Researcher: The target is a bacterial cupin type-1 domain-containing protein, with this sequence: MSVKHAEDVEKKDVAAGKDTTIQVLISAQEGPNFALRKFSMLPGGGMPRHTNAVEHEQYVLRGRARVGIGGEDHEVRAGDALFIPEGAIHYYENIGEEPFEFLCIVPNKPDEIKVVEEGC

The starting minibinder has this sequence: GLSLEEQIEMLERAQLKIREPAIPIEEAIEQYEILLAKGNGEHREEIEMKKKMGEEMIEMFLKMLRMLQGMVDKLKKMLKKQNQ

Predicted structure:
């Protein structure tokens, strides 16, 4: 079990995003079922249209952004909660003048479960 | 000839072409981290090697993106002078 302050967690650049960093606040080594991440996107930054294999539950901490989810655009701000279904096309664009920051929860879905070896 | 604005747009599109394939690579790295954290040690060395390969590719993408950004920044400065 753990308690930590976000200021003590390393920000890493996200190559998929422009001027985007991630902090893994609660990792798979700490929490078996979910990861808690914090993203920061500088003004004009963001992530291009993409899909993910897992759903995302997100909560906006700071700033303003245009967010596309499933072909619909939304303007979001601090206090907004976002749900991105698995496989849904989405993007982010910071349209404000301060960092756009949000929390992101994703399930820790392991690649290739070895259940087949038991059933062979 | 391409205008300064058109050259900037072309370079920014090139950056996007690098960011898009980074998505599955970064996701794969996360999956390897999960396997290493939750696994029983089987294939640990192979998984660690694949994770390292992915991380090296991401470092290469970041270097390419920074180089392109330098070119974009230079052109933006030229455009600003042109408009003065």
């Amino acid at each position: 079990m753990s308690v930590k302050h976000a200021e003590d967690v390393e920000k890493k650049d996200v190559a998929a995003g422009k001027d985007t960093t991630i902090q893994v606040l609660i990792s798979a080594q700490e929490g078996p079922n979910f990861a808690l991440r914090k993203f920061s996107m500088l003004p004009g930054g963001g992530m291009p249209r993409h899909t993910n294999a897992v759903e995302h539950e997100q909560y906006v901490l700071r700033g303003r952004a245009r967010v596309g989810i499933g072909g619909e655009d939304h303007e979001v701000r601090a206090g907004d909660a976002l749900f991105i279904p698995e496989g849904a096309i989405h993007y982010y664009e910071n349209i404000g003048e301060e960092p756009f920051e949000f929390l992101c929860i994703v399930p820790n879905k392991p690649d290739e479960i070895k259940v087949v070896e038991e059933g062979c | 000839g391409l205008s300064l604005e058109e050259q900037i747009e072309m370079l920014e599109r090139a950056q996007l072409k690098i960011r898009e394939p980074a998505i599955p690579i970064e996701e794969a790295i996360e999956q390897y981290e999960i396997l290493l954290a939750k696994g029983n040690g089987e294939h640990r060395e192979e998984i660690e090697m694949k994770k390292k390969m992915g991380e090296e590719m991401i470092e290469m993408f970041l270097k390419m993106l920074r180089m392109l950004q330098g070119m974009v920044d230079k052109l933006k400065k030229m455009l600003k002078k042109q408009n003065q």

Modeller: Every structure and every effect on binding described here comes from computation, not from experiment.

Researcher: What does E27Q do to the starting binder?

Modeller: It ranks better and becomes the current lead. On the binder's first helix, Glu27 hydrogen-bonds to target Asn52, whereas Gln27 bonds to the backbone of target Thr51. Glutamine has a similar reach but is neutral and can donate a hydrogen bond, which may suit this loop better.

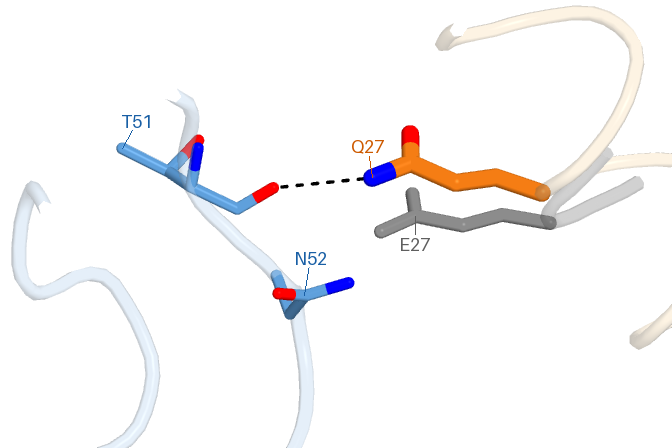
E27Q beside target Thr51 and Asn52, with the old side chain gray, the new one orange and target residues blue. The close-ups each come from a single predicted structure, whose polar contacts are dashed; some don't hold up in repeat predictions, and the text doesn't count them.

Researcher: With Gln27 in place, how does L62E fare?

Modeller: It ranks far worse. Leu62, on the binder's second helix, rests against target Asp13 and Ala15. Glutamate still touches Ala15 but brings a negative charge close to Asp13, so repulsion probably contributes.

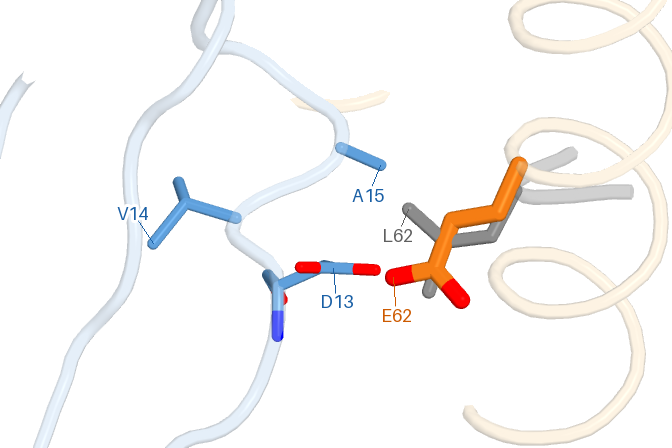
L62E with target Asp13, Val14 and Ala15.

Researcher: And the opposite charge, L62R?

Modeller: That ranks worse than the current lead, so leucine stays. Arginine contacts target Asp13 and hydrogen-bonds to its backbone, but neither it nor binder Leu65 now touches target Ala15. With both charges unfavorable, I infer that this position is better used for nonpolar packing.

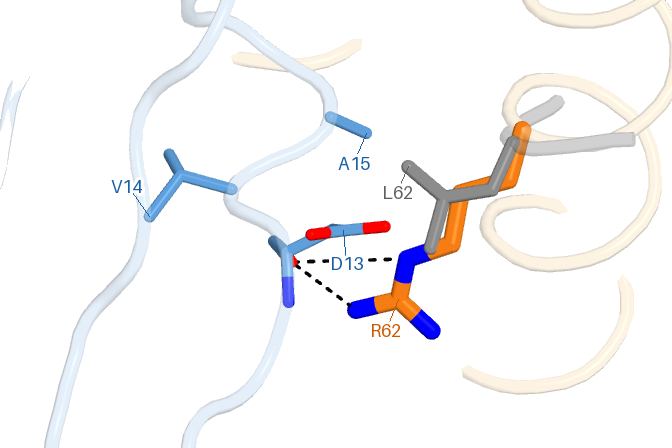
L62R with target Asp13, Val14 and Ala15.

Researcher: What about I23V/Q31E?

Modeller: The design ranks worse. Binder Ile23 lies against target Ala16 and His50, while the shorter valine only grazes Ala16. Binder Gln31 hydrogen-bonds to the backbone of target Asp111, and glutamate replaces that bond with a close approach of like charges. Binder Ile34 also loses target Pro110. Either substitution could be responsible.

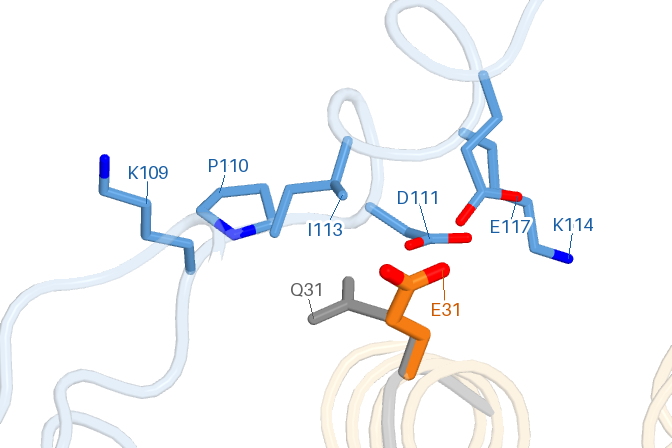
Q31E near target Lys109, Pro110, Asp111 and Ile113.

Researcher: What happens with E30R?

Modeller: It ranks far worse. Binder Glu30 forms a salt bridge with Arg37 on a target strand. Arginine in its place finds no stable partner, and the binder adopts a different pose. The salt bridge plausibly helps position the first helix.

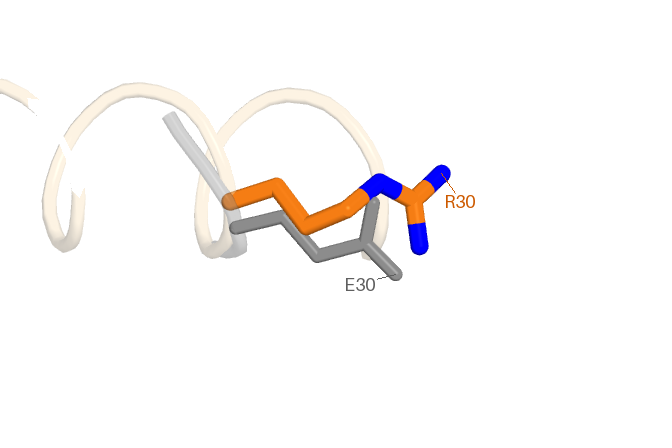
E30R, with the old binder laid onto the new pose and no target residue near enough to draw.

Researcher: How does Q31E/A37H compare with the current lead?

Modeller: Far worse. Binder residue 31 gives up its bond to the target's Asp111 backbone, and binder Ile34 again loses target Pro110. Binder Ala37 fits against target Ala28 and Gln29, while the bulkier histidine touches only Gln29. Both designs containing Q31E fall behind, which casts suspicion on it, though neither isolates it.

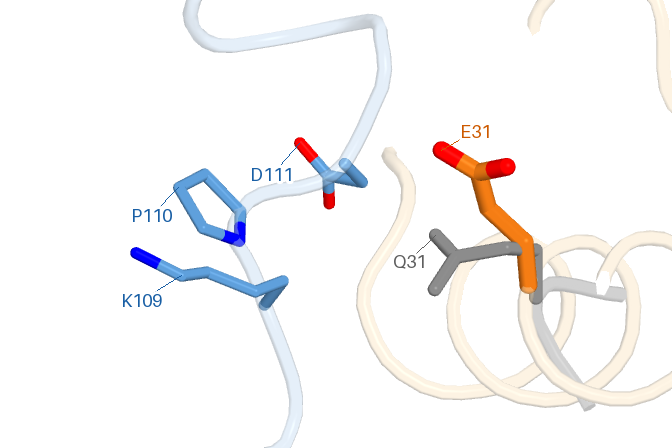
Q31E with target Lys109, Pro110 and Asp111.

Researcher: What does E26M do?

Modeller: It ranks worse. Binder Glu26 sits against target Val14 and Ala15 and hydrogen-bonds to the backbone of Ala15 and Ala16. Methionine packs along the same stretch without those bonds. Although this loop's side chains are nonpolar, its backbone NH groups probably favor a good acceptor such as a carboxylate.

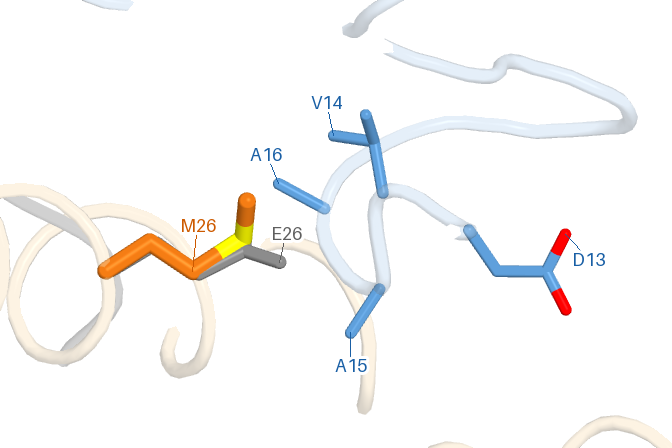
E26M beside the target stretch from Asp13 to Ala16.

Researcher: And A14K/G54A?

Modeller: This design ranks better, and both substitutions join the current lead. Neither binder position has a lasting target contact before or after, so contacts don't explain the gain. Alanine favors a helix more than glycine does and might steady the second helix, but the two effects can't be separated.

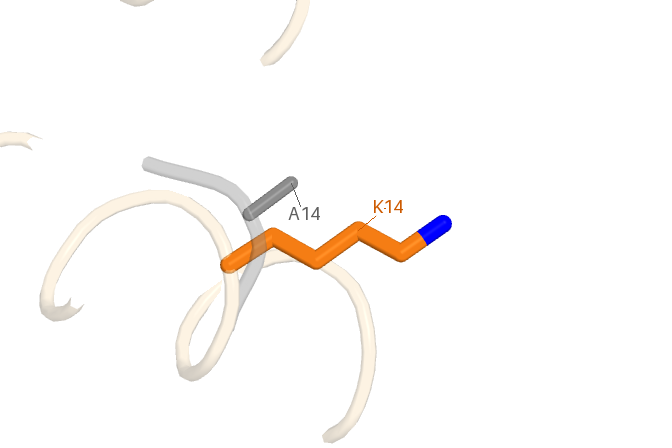
A14K, with no target residue near enough to draw.

Researcher: What comes of H43G/M78K?

Modeller: It ranks about the same, and the current lead is unchanged. Binder position 43 lies in a loop and position 78 in the second helix. Neither engages the target consistently with its old or new residue, which fits the lack of effect.

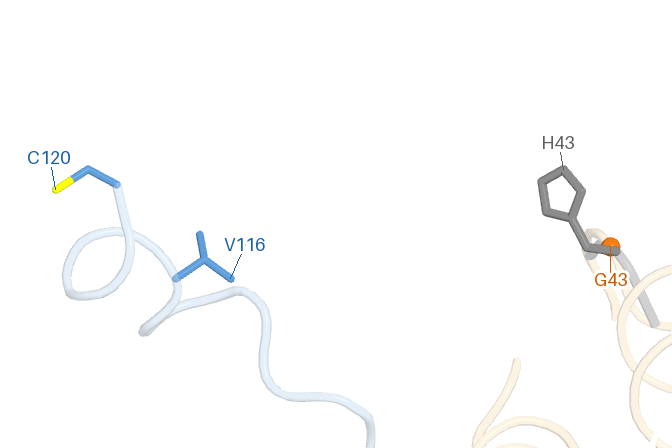
H43G with target Val116 and Cys120.

Researcher: How about E26V?

Modeller: That ranks far worse. Valine loses both the packing and the backbone hydrogen bonds that binder Glu26 makes along target Val14 to Ala16. Methionine keeps the packing and costs less, which suggests that reach and hydrogen bonding each matter here.

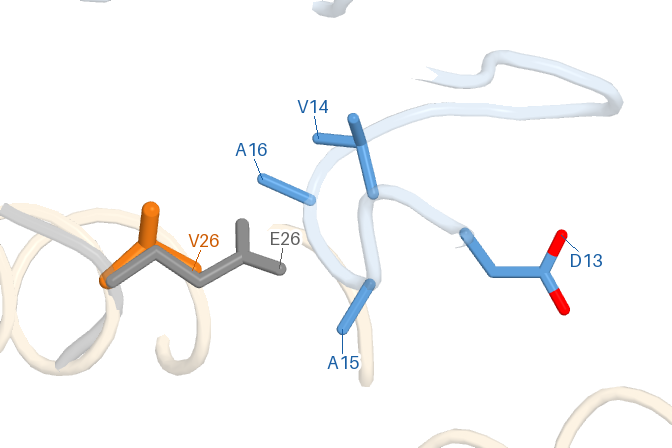
E26V with target Asp13, Val14, Ala15 and Ala16.

Researcher: Where does P21A/K38R/H43G land?

Modeller: It ranks better, and all three substitutions are carried forward. Binder Lys38 hydrogen-bonds to the backbone of target Asn108. Arg38 instead bonds to the backbone of target Ala28 and Gly31 and leans on Pro32, as its broad guanidinium group can donate in several directions. Meanwhile, a salt bridge between binder Arg66 and target Asp13 disappears.

Binder positions 21 and 43 have no regular target contact before or after, though replacing a helical proline may help the fold. Arg38 is a plausible contributor, but it isn't tested alone.

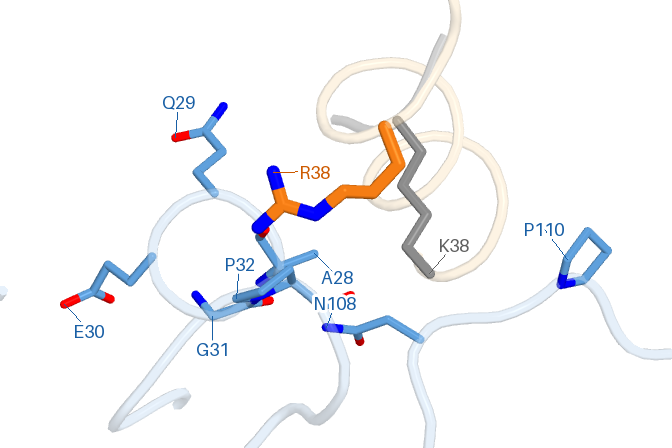
K38R with target Ala28 through Pro32, Asn108 and Pro110.

Researcher: What is the result for P24T/E26D/E33Q?

Modeller: It ranks worse. Threonine loses the contact of binder Pro24 with target Val115. Binder Asp26 keeps the charge but only brushes target Val14 and Ala16, without the backbone bonds. Binder residue 33 skims target Ala28 and Gln29 either way. Aspartate's shorter reach would fit the other results at position 26, although the substitutions may share the cost.

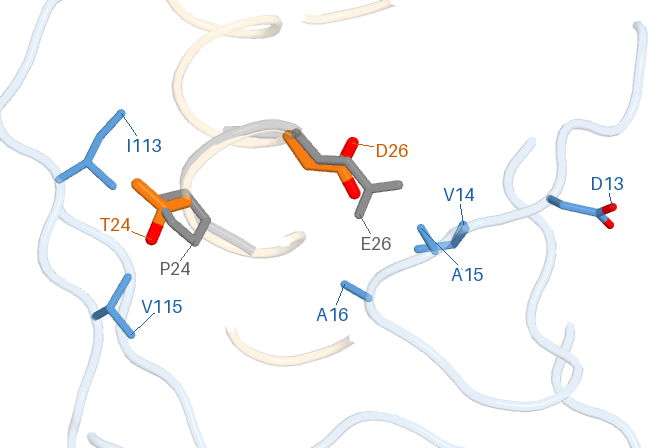
E26D and P24T with target Asp13 through Ala16, Ile113 and Val115.

Researcher: And A22D/I23E/I34R?

Modeller: The design ranks far worse. In the current lead, binder Ala22 meets target Ala15 and Ala16, binder Ile23 meets target His50, and binder Ile34 meets target Asn108 and Lys109. The variant can't be placed reliably, so its contacts are unknown. Charging three nonpolar positions together probably disrupts the binding face.

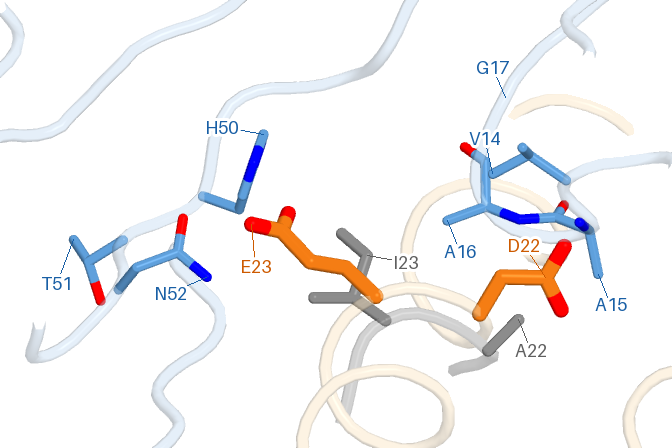
I23E and A22D laid onto the earlier design's pose, near target Ala15, Ala16 and His50.

Researcher: How does R19W do?

Modeller: It ranks far worse. Binder Arg19 runs along target Ala16, Gly17 and Lys18 and hydrogen-bonds to the Gly17 backbone. Tryptophan keeps all of that and adds target Pro48, but binder Glu26 loses its bond to the target's Ala16 backbone. The bulky ring may disturb how that loop is held, though the contacts hardly explain so large a drop.

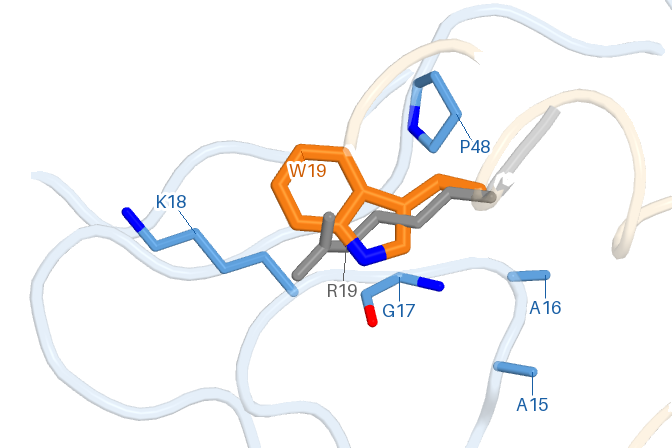
R19W with target Ala15 through Lys18 and Pro48.

Researcher: What about E33K?

Modeller: It ranks worse. Binder Glu33 makes only glancing contact with target Ala28 and Gln29, and lysine makes none that persists. However, the salt bridge from binder Glu30 to target Arg37 is also lost. A positive charge one helical turn away may compete for Glu30, so a peripheral residue can matter through its neighbors.

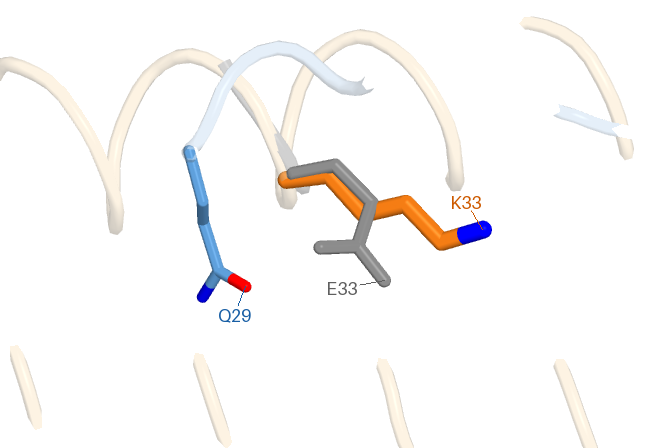
E33K with target Gln29.

Researcher: What does P24V change?

Modeller: The ranking stays about level, and the current lead keeps proline. Valine loses the contact that binder Pro24 makes with target Val115, so that contact appears dispensable. This points toward E26D as a cause in the earlier P24T/E26D/E33Q design, without proving it.

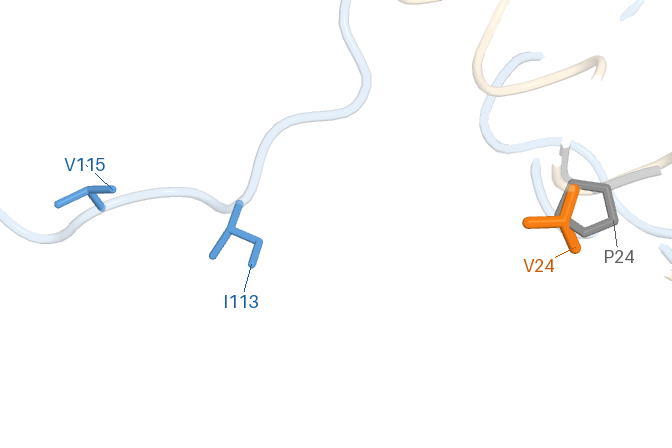
P24V with target Ile113 and Val115.

Researcher: How does P24L/Q27S/I58A fare?

Modeller: It ranks far worse. Leucine at binder position 24 loses target Val115. Binder Gln27 bonds to the target's Thr51 backbone and touches Ile113, and serine does neither. On the second helix, binder Ile58 presses against target Ala15, which alanine scarcely reaches. Since P24V is tolerated, I suspect the two shortened side chains, but their shares are unknown.

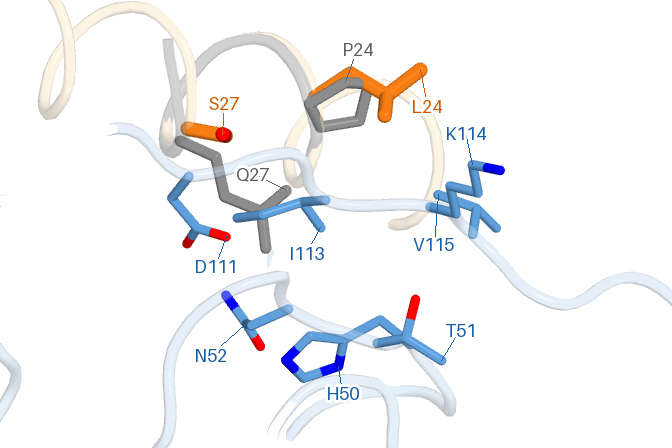
Q27S and P24L near target Thr51, Asn52, Ile113 and Val115.

Researcher: And R19V/E26V?

Modeller: This ranks far worse, with no dependable placement on the target. Binder Arg19 and Glu26 both hydrogen-bond to the backbone of the target loop spanning Ala15 to Gly17, which valine side chains cannot do. E26V alone is already very costly, so the separate effect of R19V is unclear.

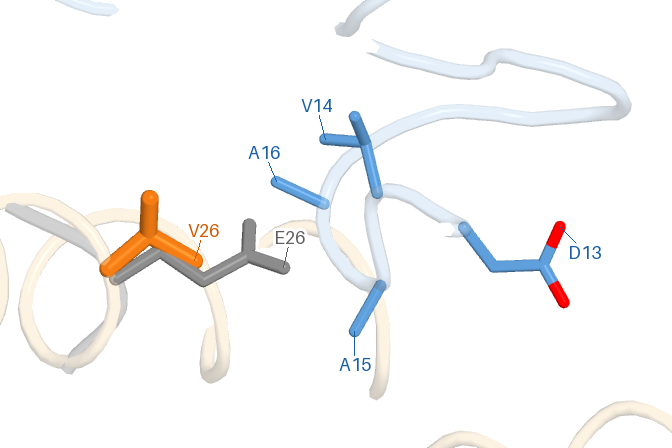
E26V laid onto the earlier design's pose, with target Asp13 through Ala16.

Researcher: Which design is best overall?

Modeller: The one carrying A14K/P21A/E27Q/K38R/H43G/G54A. It ranks far better than the start, and its interface is predicted with confidence. Its sequence is: GLSLEEQIEMLERKQLKIREAAIPIEQAIEQYEILLARGNGEGREEIEMKKKMAEEMIEMFLKMLRMLQGMVDKLKKMLKKQNQ

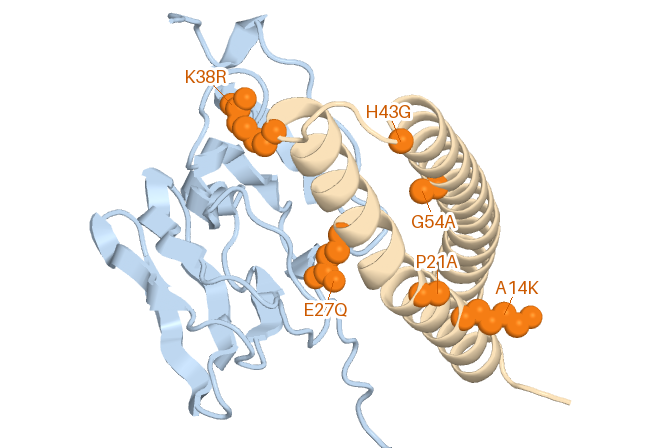
The whole final complex, with the target pale blue, the binder pale orange and side chains that differ from the start as orange spheres.

Researcher: What does this target want from a binder?

Modeller: The predictions favor a helix whose long polar side chains reach the backbone of the target's loops. The clearest case is binder Glu26 at target Ala15 and Ala16, where methionine and valine both rank worse. Binder Gln27 is preferred over glutamate near target Thr51, and binder Arg19 over tryptophan near target Gly17. Binder Glu30 supplies the negative partner for target Arg37. Binder Gln31 at target Lys109 and Asp111, and binder Arg38 at target Ala28 and Gly31, fit the backbone pattern, though their support comes from combined substitutions.

Around these bonds, the predictions favor nonpolar packing. Binder Ala22, Ile58, Leu62 and Leu65 surround target Ala15, while binder Ile23, Ile34 and Ala37 meet the target near His50, Asn108 and Ala28, respectively. Of these, only Leu62 is tested alone.

They disfavor charging those packing positions, shortening side chains that reach the loops, placing acids beside target Asp13 or possibly Asp111, and putting positive charge at binder positions 30 or 33. Removing glycine or proline from the binder's helices may also help, even without a new target contact.